User: The target is a Nitrospira protein containing a transcriptional coactivator p15 (PC4) C-terminal domain, and the binder is an antibody Fv.

Target sequence, possibly a single domain: MAPQDKKPKPVTTLRCSGIKASIWKNEGMNGPFYNVTVTRSYKGQDGVWKNSESFGLADLEALLVVAQQAKLWVTERSER

Starting Fv: VH: QVQLQESGPGLVKPSQTLSLTCSFSGFSLTKSYVRYGWIRQPSGKGLEWLAYIKANDKKFYNPSLKSRLTISKDTSKNQVSLKITSVTAADTAVYFCARTEDFASDYWGQGTLVTVSS VL: DIQMTQSTSSLSASVGDRVTITCRASQRINNVVAWYQQKPGKAVKLLIYYVNNLYSGVPSRFSGSGSGTDYTLTISSLQQEDFATYFCQQGDLKTYTFGQGTKLEIK

Modelled complex:
Amino acid sequence: MAPQDKKPKPVTTLRCSGIKASIWKNEGMNGPFYNVTVTRSYKGQDGVWKNSESFGLADLEALLVVAQQAKLWVTERSER
Amino acid sequence: QVQLQESGPGLVKPSQTLSLTCSFSGFSLTKSYVRYGWIRQPSGKGLEWLAYIKANDKKFYNPSLKSRLTISKDTSKNQVSLKITSVTAADTAVYFCARTEDFASDYWGQGTLVTVSS
Amino acid sequence: DIQMTQSTSSLSASVGDRVTITCRASQRINNVVAWYQQKPGKAVKLLIYYVNNLYSGVPSRFSGSGSGTDYTLTISSLQQEDFATYFCQQGDLKTYTFGQGTKLEIK
């Protein structure tokens, strides 16, 4: 059984400093559900924006901010 | 396209019940993650949230006023209503209806003044 | 209840200035803060949601920041049309609380 691997774009993006929480809506056999990916954006030496999944000490407060916001966003859309 | 329009009594006597209705157009009261409700502003003062209601009829009230507030909706008429019992002069304000998504009110009505006076 | 305090009730500035309006929560909140603009005779406008997300159609000179208890709205280059009263608001799954407002006057 192959997982759903479609990621055309997130339904929303929450940002704090260089930290980005992307929220994805997925359609499963039991109805829709949400997943959150968190990345740090930076501009590489070639001038191209890139993403990292590693966070330094200076990034951790921003990580907590976007994670809290994403939790509330998903919770509001998951309550029936 | 989205419009919110308040309707209220203008003048209410102390100790009576204040009734407000908000008519929505341009969308239906059906999205599960949207909240609809009321915010008021006394003259020259700040904004005070009163109540929200969701499509599933879940209701949220300002704790300091909860005993006097009743929010309801009529989905077939696309309306949300608020009642405030036992009014006093402190309830004199402009009353706004609002639509809230992501914990922020992105659409507001123009407001309706309600005066509580003998 | 969580209270939101805007300690400055009135602020004067000139066109072109950088203006910062502050809002303090009575306790740590979940970083769900919105900012609104109110002008006489006009509908209240949402500017910023989730602390730092610009609402659609709002000029890019507006920005928000903050975490924990301290939150700010910044206008990077004040324009004539920015004369208004500004409110912060926090919300969570149950309750919503507004600051008392800061009136921005153009010199």
């Amino acid at each position: 059984m192959a997982p759903q691997d479609k990621k055309p774009k997130p339904v929303t993006t929450l940002r704090c400093s260089g930290i980005k929480a992307s929220i994805w809506k997925n359609e499963g056999m039991n109805g829709p559900f949400y997943n959150v990916t968190v990345t740090r954006s930076y501009k590489g030496q070639d001038g191209v924006w890139k993403n990292s999944e590693s966070f330094g000490l200076a990034d951790l407060e921003a990580l907590l901010v976007v994670a809290q916001q994403a939790k509330l966003w998903v919770t509001e859309r998951s309550e029936r | 396209q989205v419009q919110l329009q308040e309707s209220g009594p203008g003048l209410v006597k102390p100790s009576q019940t204040l009734s407000l209705t908000c008519s929505f157009s341009g969308f239906s009261l059906t999205k599960s993650y949207v909240r609809y409700g009321w915010i008021r502003q006394p003259s020259g003062k700040g904004l005070e949230w009163l109540a929200y209601i969701k499509a599933n009829d879940k209701k949220f009230y300002n704790p300091s006023l909860k005993s006097r507030l009743t929010i309801s909706k009529d989905t077939s008429k696309n309306q949300v209503s608020l009642k405030i019992t036992s009014v006093t002069a402190a309830d004199t304000a402009v009353y706004f209806c609002a639509r809230t998504e992501d914990f922020a009110s992105d659409y507001w009505g123009q407001g309706t003044l309600v005066t509580v006076s003998s | 209840d969580i209270q939101m305090t805007q300690s400055t009730s009135s602020l004067s500035a000139s066109v072109g200035d950088r203006v910062t309006i502050t809002c303090r929560a009575s306790q740590r909140i979940n970083n769900v803060v919105a900012w609104y603009q109110q002008k006489p005779g006009k509908a209240v406008k949402l500017l910023i949601y989730y602390v730092n997300n610009l609402y659609s159609g709002v000029p890019s000179r507006f920005s928000g920041s903050g975490s924990g208890t301290d939150y700010t709205l910044t206008i990077s280059s004040l324009q004539q049309e920015d004369f208004a009263t500004y409110f912060c608001q926090q919300g969570d799954l149950k309750t919503y609380t507004f600051g008392q407002g800061t009136k921005l006057e153009i010199k």

Where do they meet?

Expert: The site is mainly a helical stretch of the target from E61 to R77, plus strand residues T12 to R15 and loop residues E79 and R80. All structures and binding effects here are computed, not measured. H: and L: mark the binder's heavy and light chains, and target residues have no prefix. Numbering is sequential along each chain, with no antibody scheme. Each trial is compared with the template, the best design so far.

User: Is it correct to say that the L:N52S variant outperforms the starting template?

Expert: Correct; it is predicted to bind better and becomes the template. Both asparagine and serine at this CDR-L2 position hydrogen-bond to the R15 backbone, while L:S67 gains a hydrogen bond to E61. The smaller side chain may let the light chain settle more comfortably.

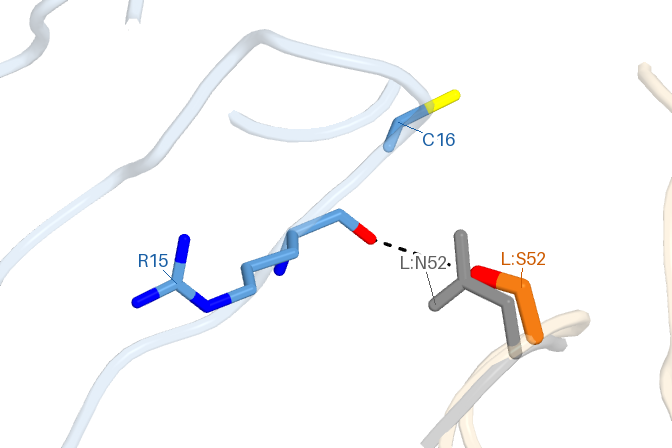
L:N52S beside target R15 and C16, with the old side chain gray, the new one orange and target residues blue. Here and below, any dashes link polar atoms that lie close in one sampled model; only those that persist from model to model count as bonds in the text.

User: How is binding affected by H:Y33W with L:S52Q?

Expert: It isn't, really, in the predictions, so the template stays. Tryptophan in CDR-H1 lies against E76 and R77 as tyrosine does. Glutamine keeps the R15 backbone bond and adds packing against R15 and C16, with no net benefit for the pair.

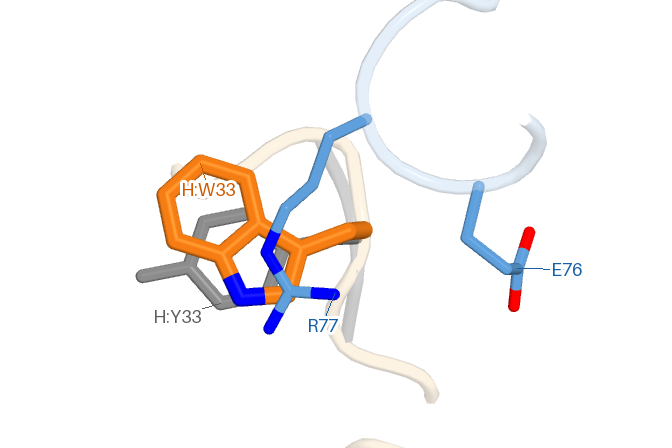
H:Y33W beside target E76 and R77.

User: Does H:S32G retain, exceed or fall short of the template's binding?

Expert: It is predicted to retain it, and is not kept. This CDR-H1 serine only grazes E76 and E79, and glycine still grazes E76, so there seems little to lose. Elsewhere, L:S67 gains packing against E61.

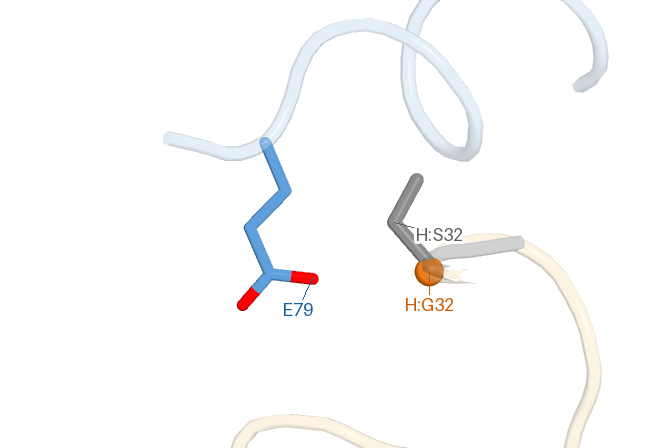
H:S32G beside target E79.

User: Does H:R35N strengthen the binder's hold?

Expert: No, predicted binding gets weaker. The CDR-H1 arginine forms a salt bridge with E76, which the short, neutral asparagine hardly reaches. New packing of L:N30 against Q68 apparently cannot replace that charge pair.

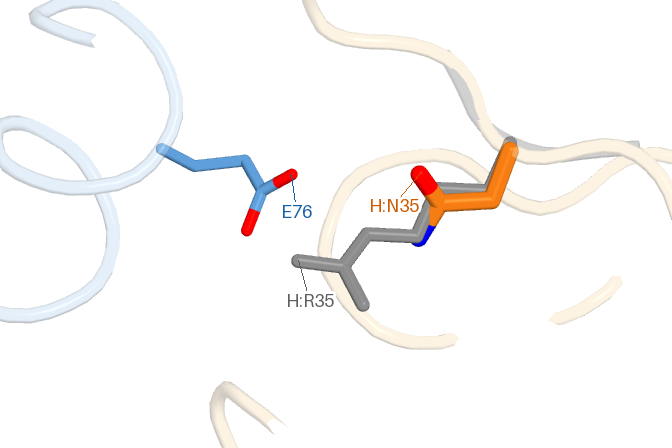
H:R35N beside target E76.

User: Is H:K54R with L:V32M favourable or unfavourable?

Expert: Neither; the prediction is neutral, and the template stays. Arginine in CDR-H2 preserves lysine's salt bridges to E76 and E79, adding an E76 backbone hydrogen bond and packing against E79. In CDR-L1, methionine rests against Q69 and L72, where valine only brushes L72. However, L:Y50 loses its Q69 packing and L:S52 its R15 bond, which may cancel the gains.

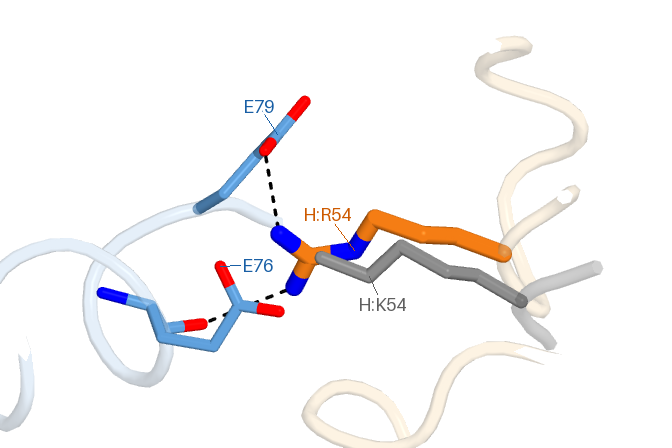
H:K54R beside target E76 and E79.

User: Is it correct that H:R35Y with H:D102W outperforms the template?

Expert: Incorrect; it is predicted to bind far worse. The swaps remove two salt bridges, from H:R35 to E76 and from H:D102 in CDR-H3 to R77. The variant cannot be placed reliably on the target, so its contacts are unknown. Lost charges and added bulk could both contribute.

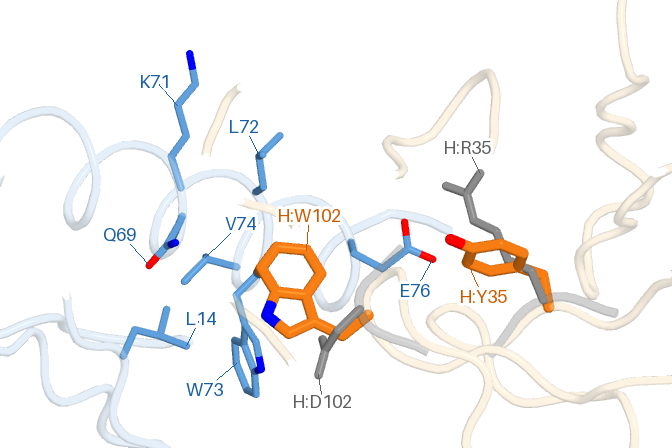
H:D102W and H:R35Y with target residues including L72, W73 and E76.

User: How is binding affected by H:S32N with L:I29T?

Expert: Positively, by prediction, and both swaps enter the template. Asparagine skims E76 and E79 like serine, and also R80. Threonine in CDR-L1 meets Q68 as lightly as isoleucine does. L:S67 gains packing against E61, while L:S52 loses its R15 bond and L:L93 its L72 packing. These contacts do not explain the gain, and neither swap can be credited alone.

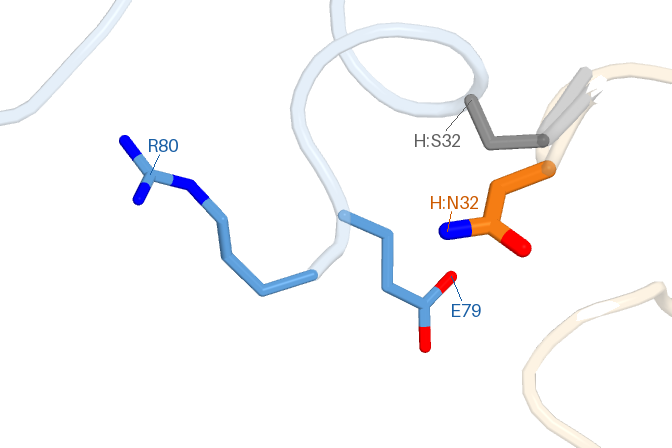
H:S32N beside target E79 and R80.

User: Does L:N53K retain, exceed or fall short of the template's binding?

Expert: It exceeds it in the predictions and is carried forward. This CDR-L2 asparagine has no lasting target contact, whereas the longer lysine reaches the strand and hydrogen-bonds to the T13 backbone. H:D102 also gains a hydrogen bond to W73, though L:S67 lets go of E61.

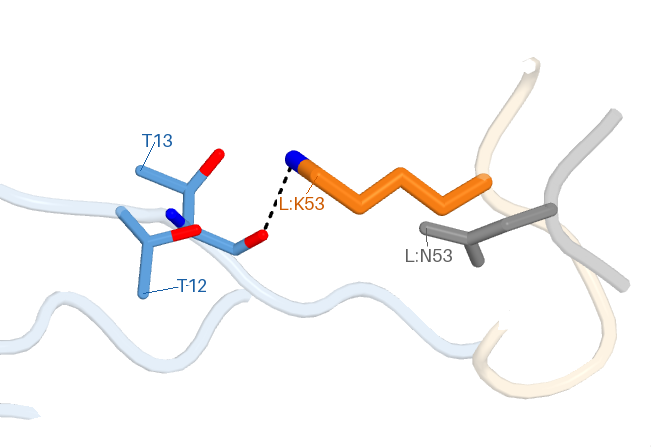
L:N53K beside target T12 and T13.

User: Does H:Y33W with L:K53Q strengthen the hold?

Expert: No, computed binding stays roughly level, and neither swap is kept. Tryptophan again covers E76 and R77 as tyrosine does. Glutamine trades lysine's T13 backbone bond for one to the R15 backbone, and L:S67 regains its E61 contacts.

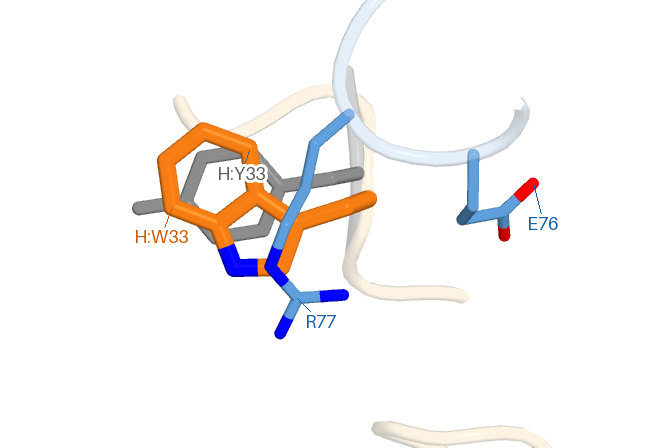
H:Y33W beside target E76 and R77.

User: Is H:R35M favourable or unfavourable?

Expert: Unfavourable for predicted binding. Methionine is long but uncharged, and the E76 salt bridge gives way to no stable contact. New hydrogen bonds from H:N56 to E79 and L:N30 to Q68, plus L:L93 packing against E76, do not compensate. Length alone seems insufficient here.

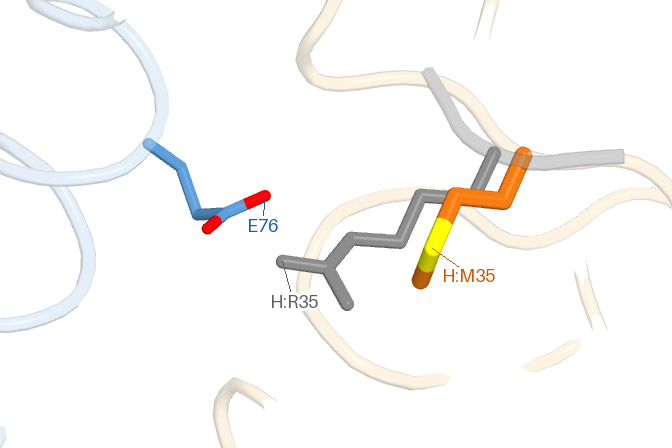
H:R35M beside target E76.

User: Is it correct that L:N31S outperforms the template?

Expert: Incorrect; predicted binding is on par, so the template stays. Serine keeps this CDR-L1 position's backbone hydrogen bond with Q69 but gives up asparagine's V65 packing and Q68 hydrogen bond. Those two contacts therefore appear to contribute little.

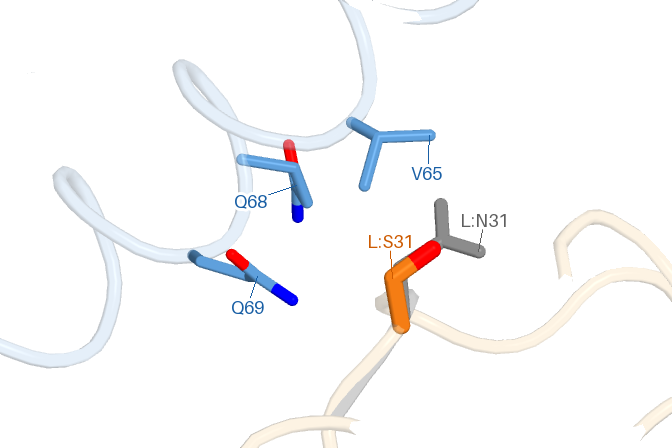
L:N31S beside target V65, Q68 and Q69.

User: How is binding affected by L:K53S?

Expert: Hardly at all, as modelled, and lysine stays. Serine loses the T13 bond and makes no lasting contact, while L:S67 again bonds to and packs against E61. The T13 bond thus looks dispensable, and the contacts leave it unclear why lysine beats asparagine yet only matches serine.

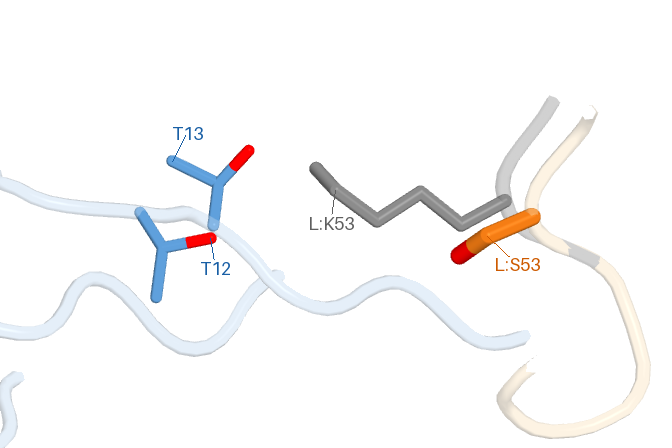
L:K53S beside target T12 and T13.

User: Does H:N32D with H:K58I retain, exceed or fall short of the template's binding?

Expert: It is predicted to fall short. Aspartate keeps only the faint E79 contact of asparagine, and isoleucine in CDR-H2 loses lysine's E79 salt bridge. The H:K54 bridge to E79 and the H:N56 bond to the R80 backbone also go. Adding negative charge and removing positive charge probably suits this acidic patch poorly, though the two effects cannot be separated.

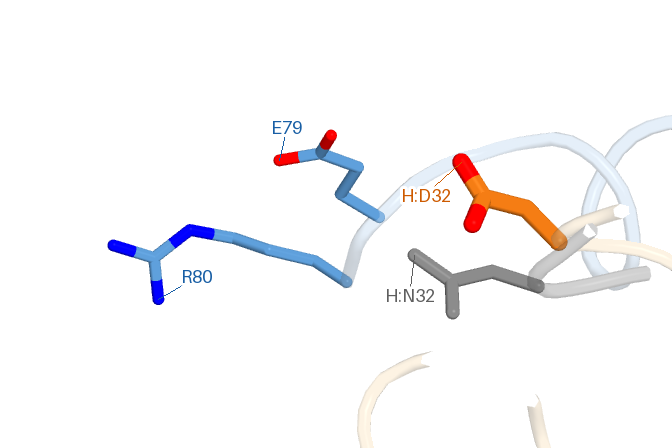
H:N32D beside target E79 and R80.

User: Does H:D102Y strengthen the hold?

Expert: No, modelled binding weakens. Aspartate hydrogen-bonds to W73 and forms a salt bridge with R77, while tyrosine only lies against W73. Despite new hydrogen bonds from L:T29 to Q68 and L:S67 to E61, the ring seems a poor substitute for a negative charge beside R77.

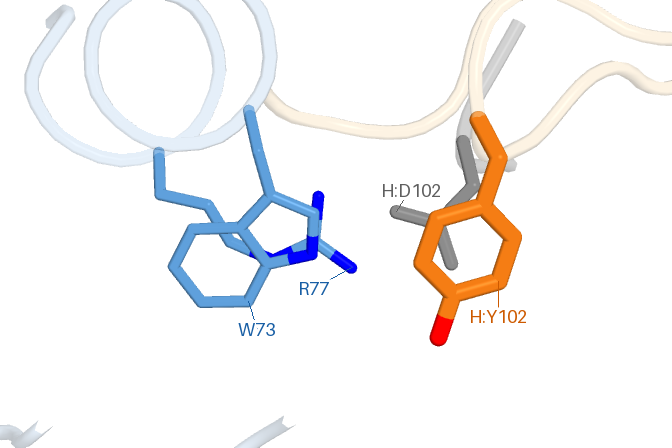
H:D102Y beside target W73 and R77.

User: Is H:N56Y with L:S52E favourable or unfavourable?

Expert: Neither; it looks neutral in the predictions and is not kept. Tyrosine in CDR-H2 retains asparagine's R80 packing but not its bond to that backbone. Glutamate bonds to the R15 backbone, as serine does in this template, and adds R15 packing. L:N30 and L:N31 gain packing against Q68 and Q69 respectively, perhaps offsetting the loss of the H:K54 bridge to E79 and the L:Y50 backbone bond with Q69.

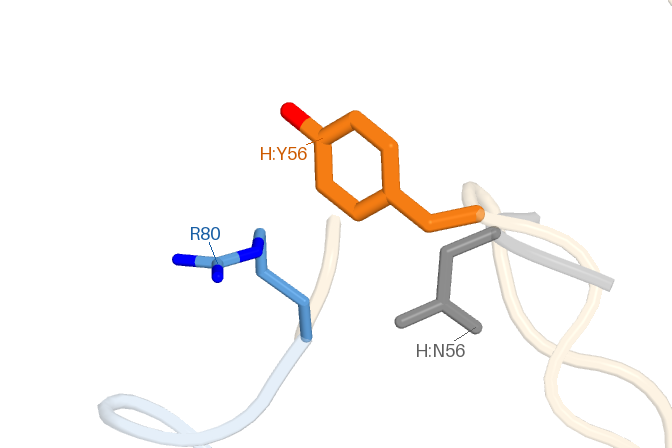
H:N56Y beside target R80.

User: Is it correct that H:K54N outperforms the template?

Expert: Incorrect; it is predicted to underperform. Lysine bridges both E76 and E79, whereas asparagine holds neither, and H:N56 loses its R80 backbone bond. Since arginine is tolerated here in a paired trial, a long, positive side chain is probably what matters.

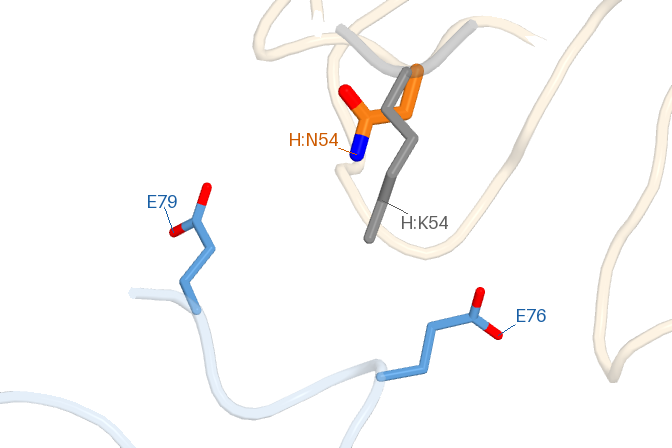
H:K54N beside target E76 and E79.

User: How is binding affected by H:Y33N with H:N56W?

Expert: Negatively, according to the predictions. H:N33 keeps tyrosine's packing against R77 but not E76. H:W56 still lies against R80 but loses the bond to its backbone. H:K54 gives up its E79 bridge and gains an E76 backbone bond. Losing the H:Y33 ring is a plausible cause, but neither swap is tested alone.

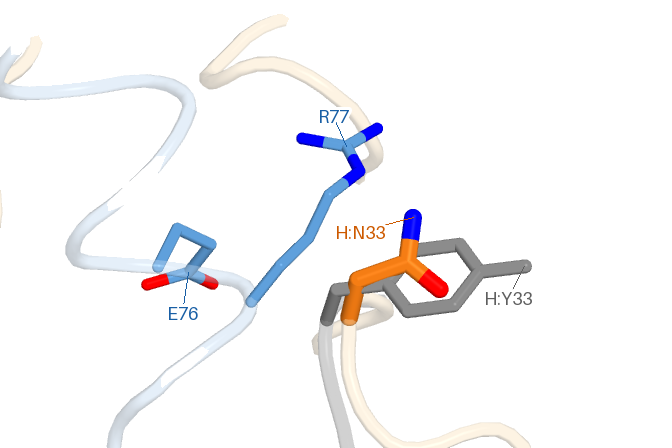
H:Y33N beside target E76 and R77.

User: Does H:R35L retain, exceed or fall short of the template's binding?

Expert: Its computed binding falls short. Leucine merely brushes E76 and cannot form arginine's salt bridge, and new L:L93 packing against E76 does not rescue it. As with asparagine and methionine, the missing positive charge is the likely reason.

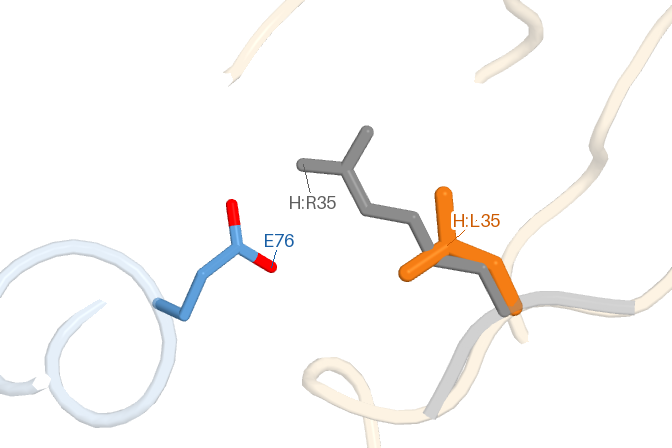
H:R35L beside target E76.

User: Which design is best overall?

Expert: The template carrying H:S32N, L:I29T, L:N52S and L:N53K. It is predicted to bind far better than the start, with moderate confidence in the modelled interface.

Its sequence: VH: QVQLQESGPGLVKPSQTLSLTCSFSGFSLTKNYVRYGWIRQPSGKGLEWLAYIKANDKKFYNPSLKSRLTISKDTSKNQVSLKITSVTAADTAVYFCARTEDFASDYWGQGTLVTVSS VL: DIQMTQSTSSLSASVGDRVTITCRASQRTNNVVAWYQQKPGKAVKLLIYYVSKLYSGVPSRFSGSGSGTDYTLTISSLQQEDFATYFCQQGDLKTYTFGQGTKLEIK

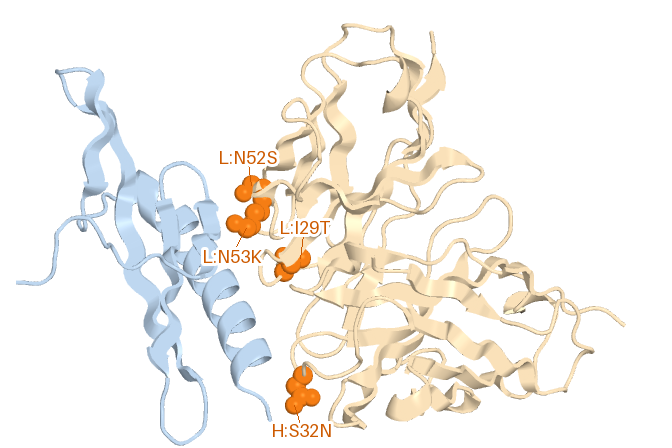
The whole final complex, with the target pale blue, the binder pale orange and side chains that differ from the start as orange spheres.

User: What does this target want from a binder?

Expert: The predictions favour matching the charges around the end of its helix. That means arginine at H:35 for E76, a long positive side chain at H:54 for E76 and E79, and probably lysine at H:58 for E79. R77 pairs with H:D102, which also bonds to W73, and with the untested H:E101. At H:33, either tyrosine or tryptophan appears to suit E76 and R77.

Other modelled contacts, also untested, include H:F103, L:N30 and L:L93 around L72, L:Y50 against L14, Q69 and W73, and a salt bridge from L:R28 to E61.

Along the strand, the predictions favour serine at L:52 and lysine at L:53 over asparagine, though variants with other polar residues there do about as well. H:N32 and L:T29 are favoured as a pair. The changes to avoid are neutral replacements at H:35, H:54 or H:102, and probably a more negative surface near E79 or loss of the ring at H:33. Extra packing elsewhere is not predicted to repay the loss of those charged side chains.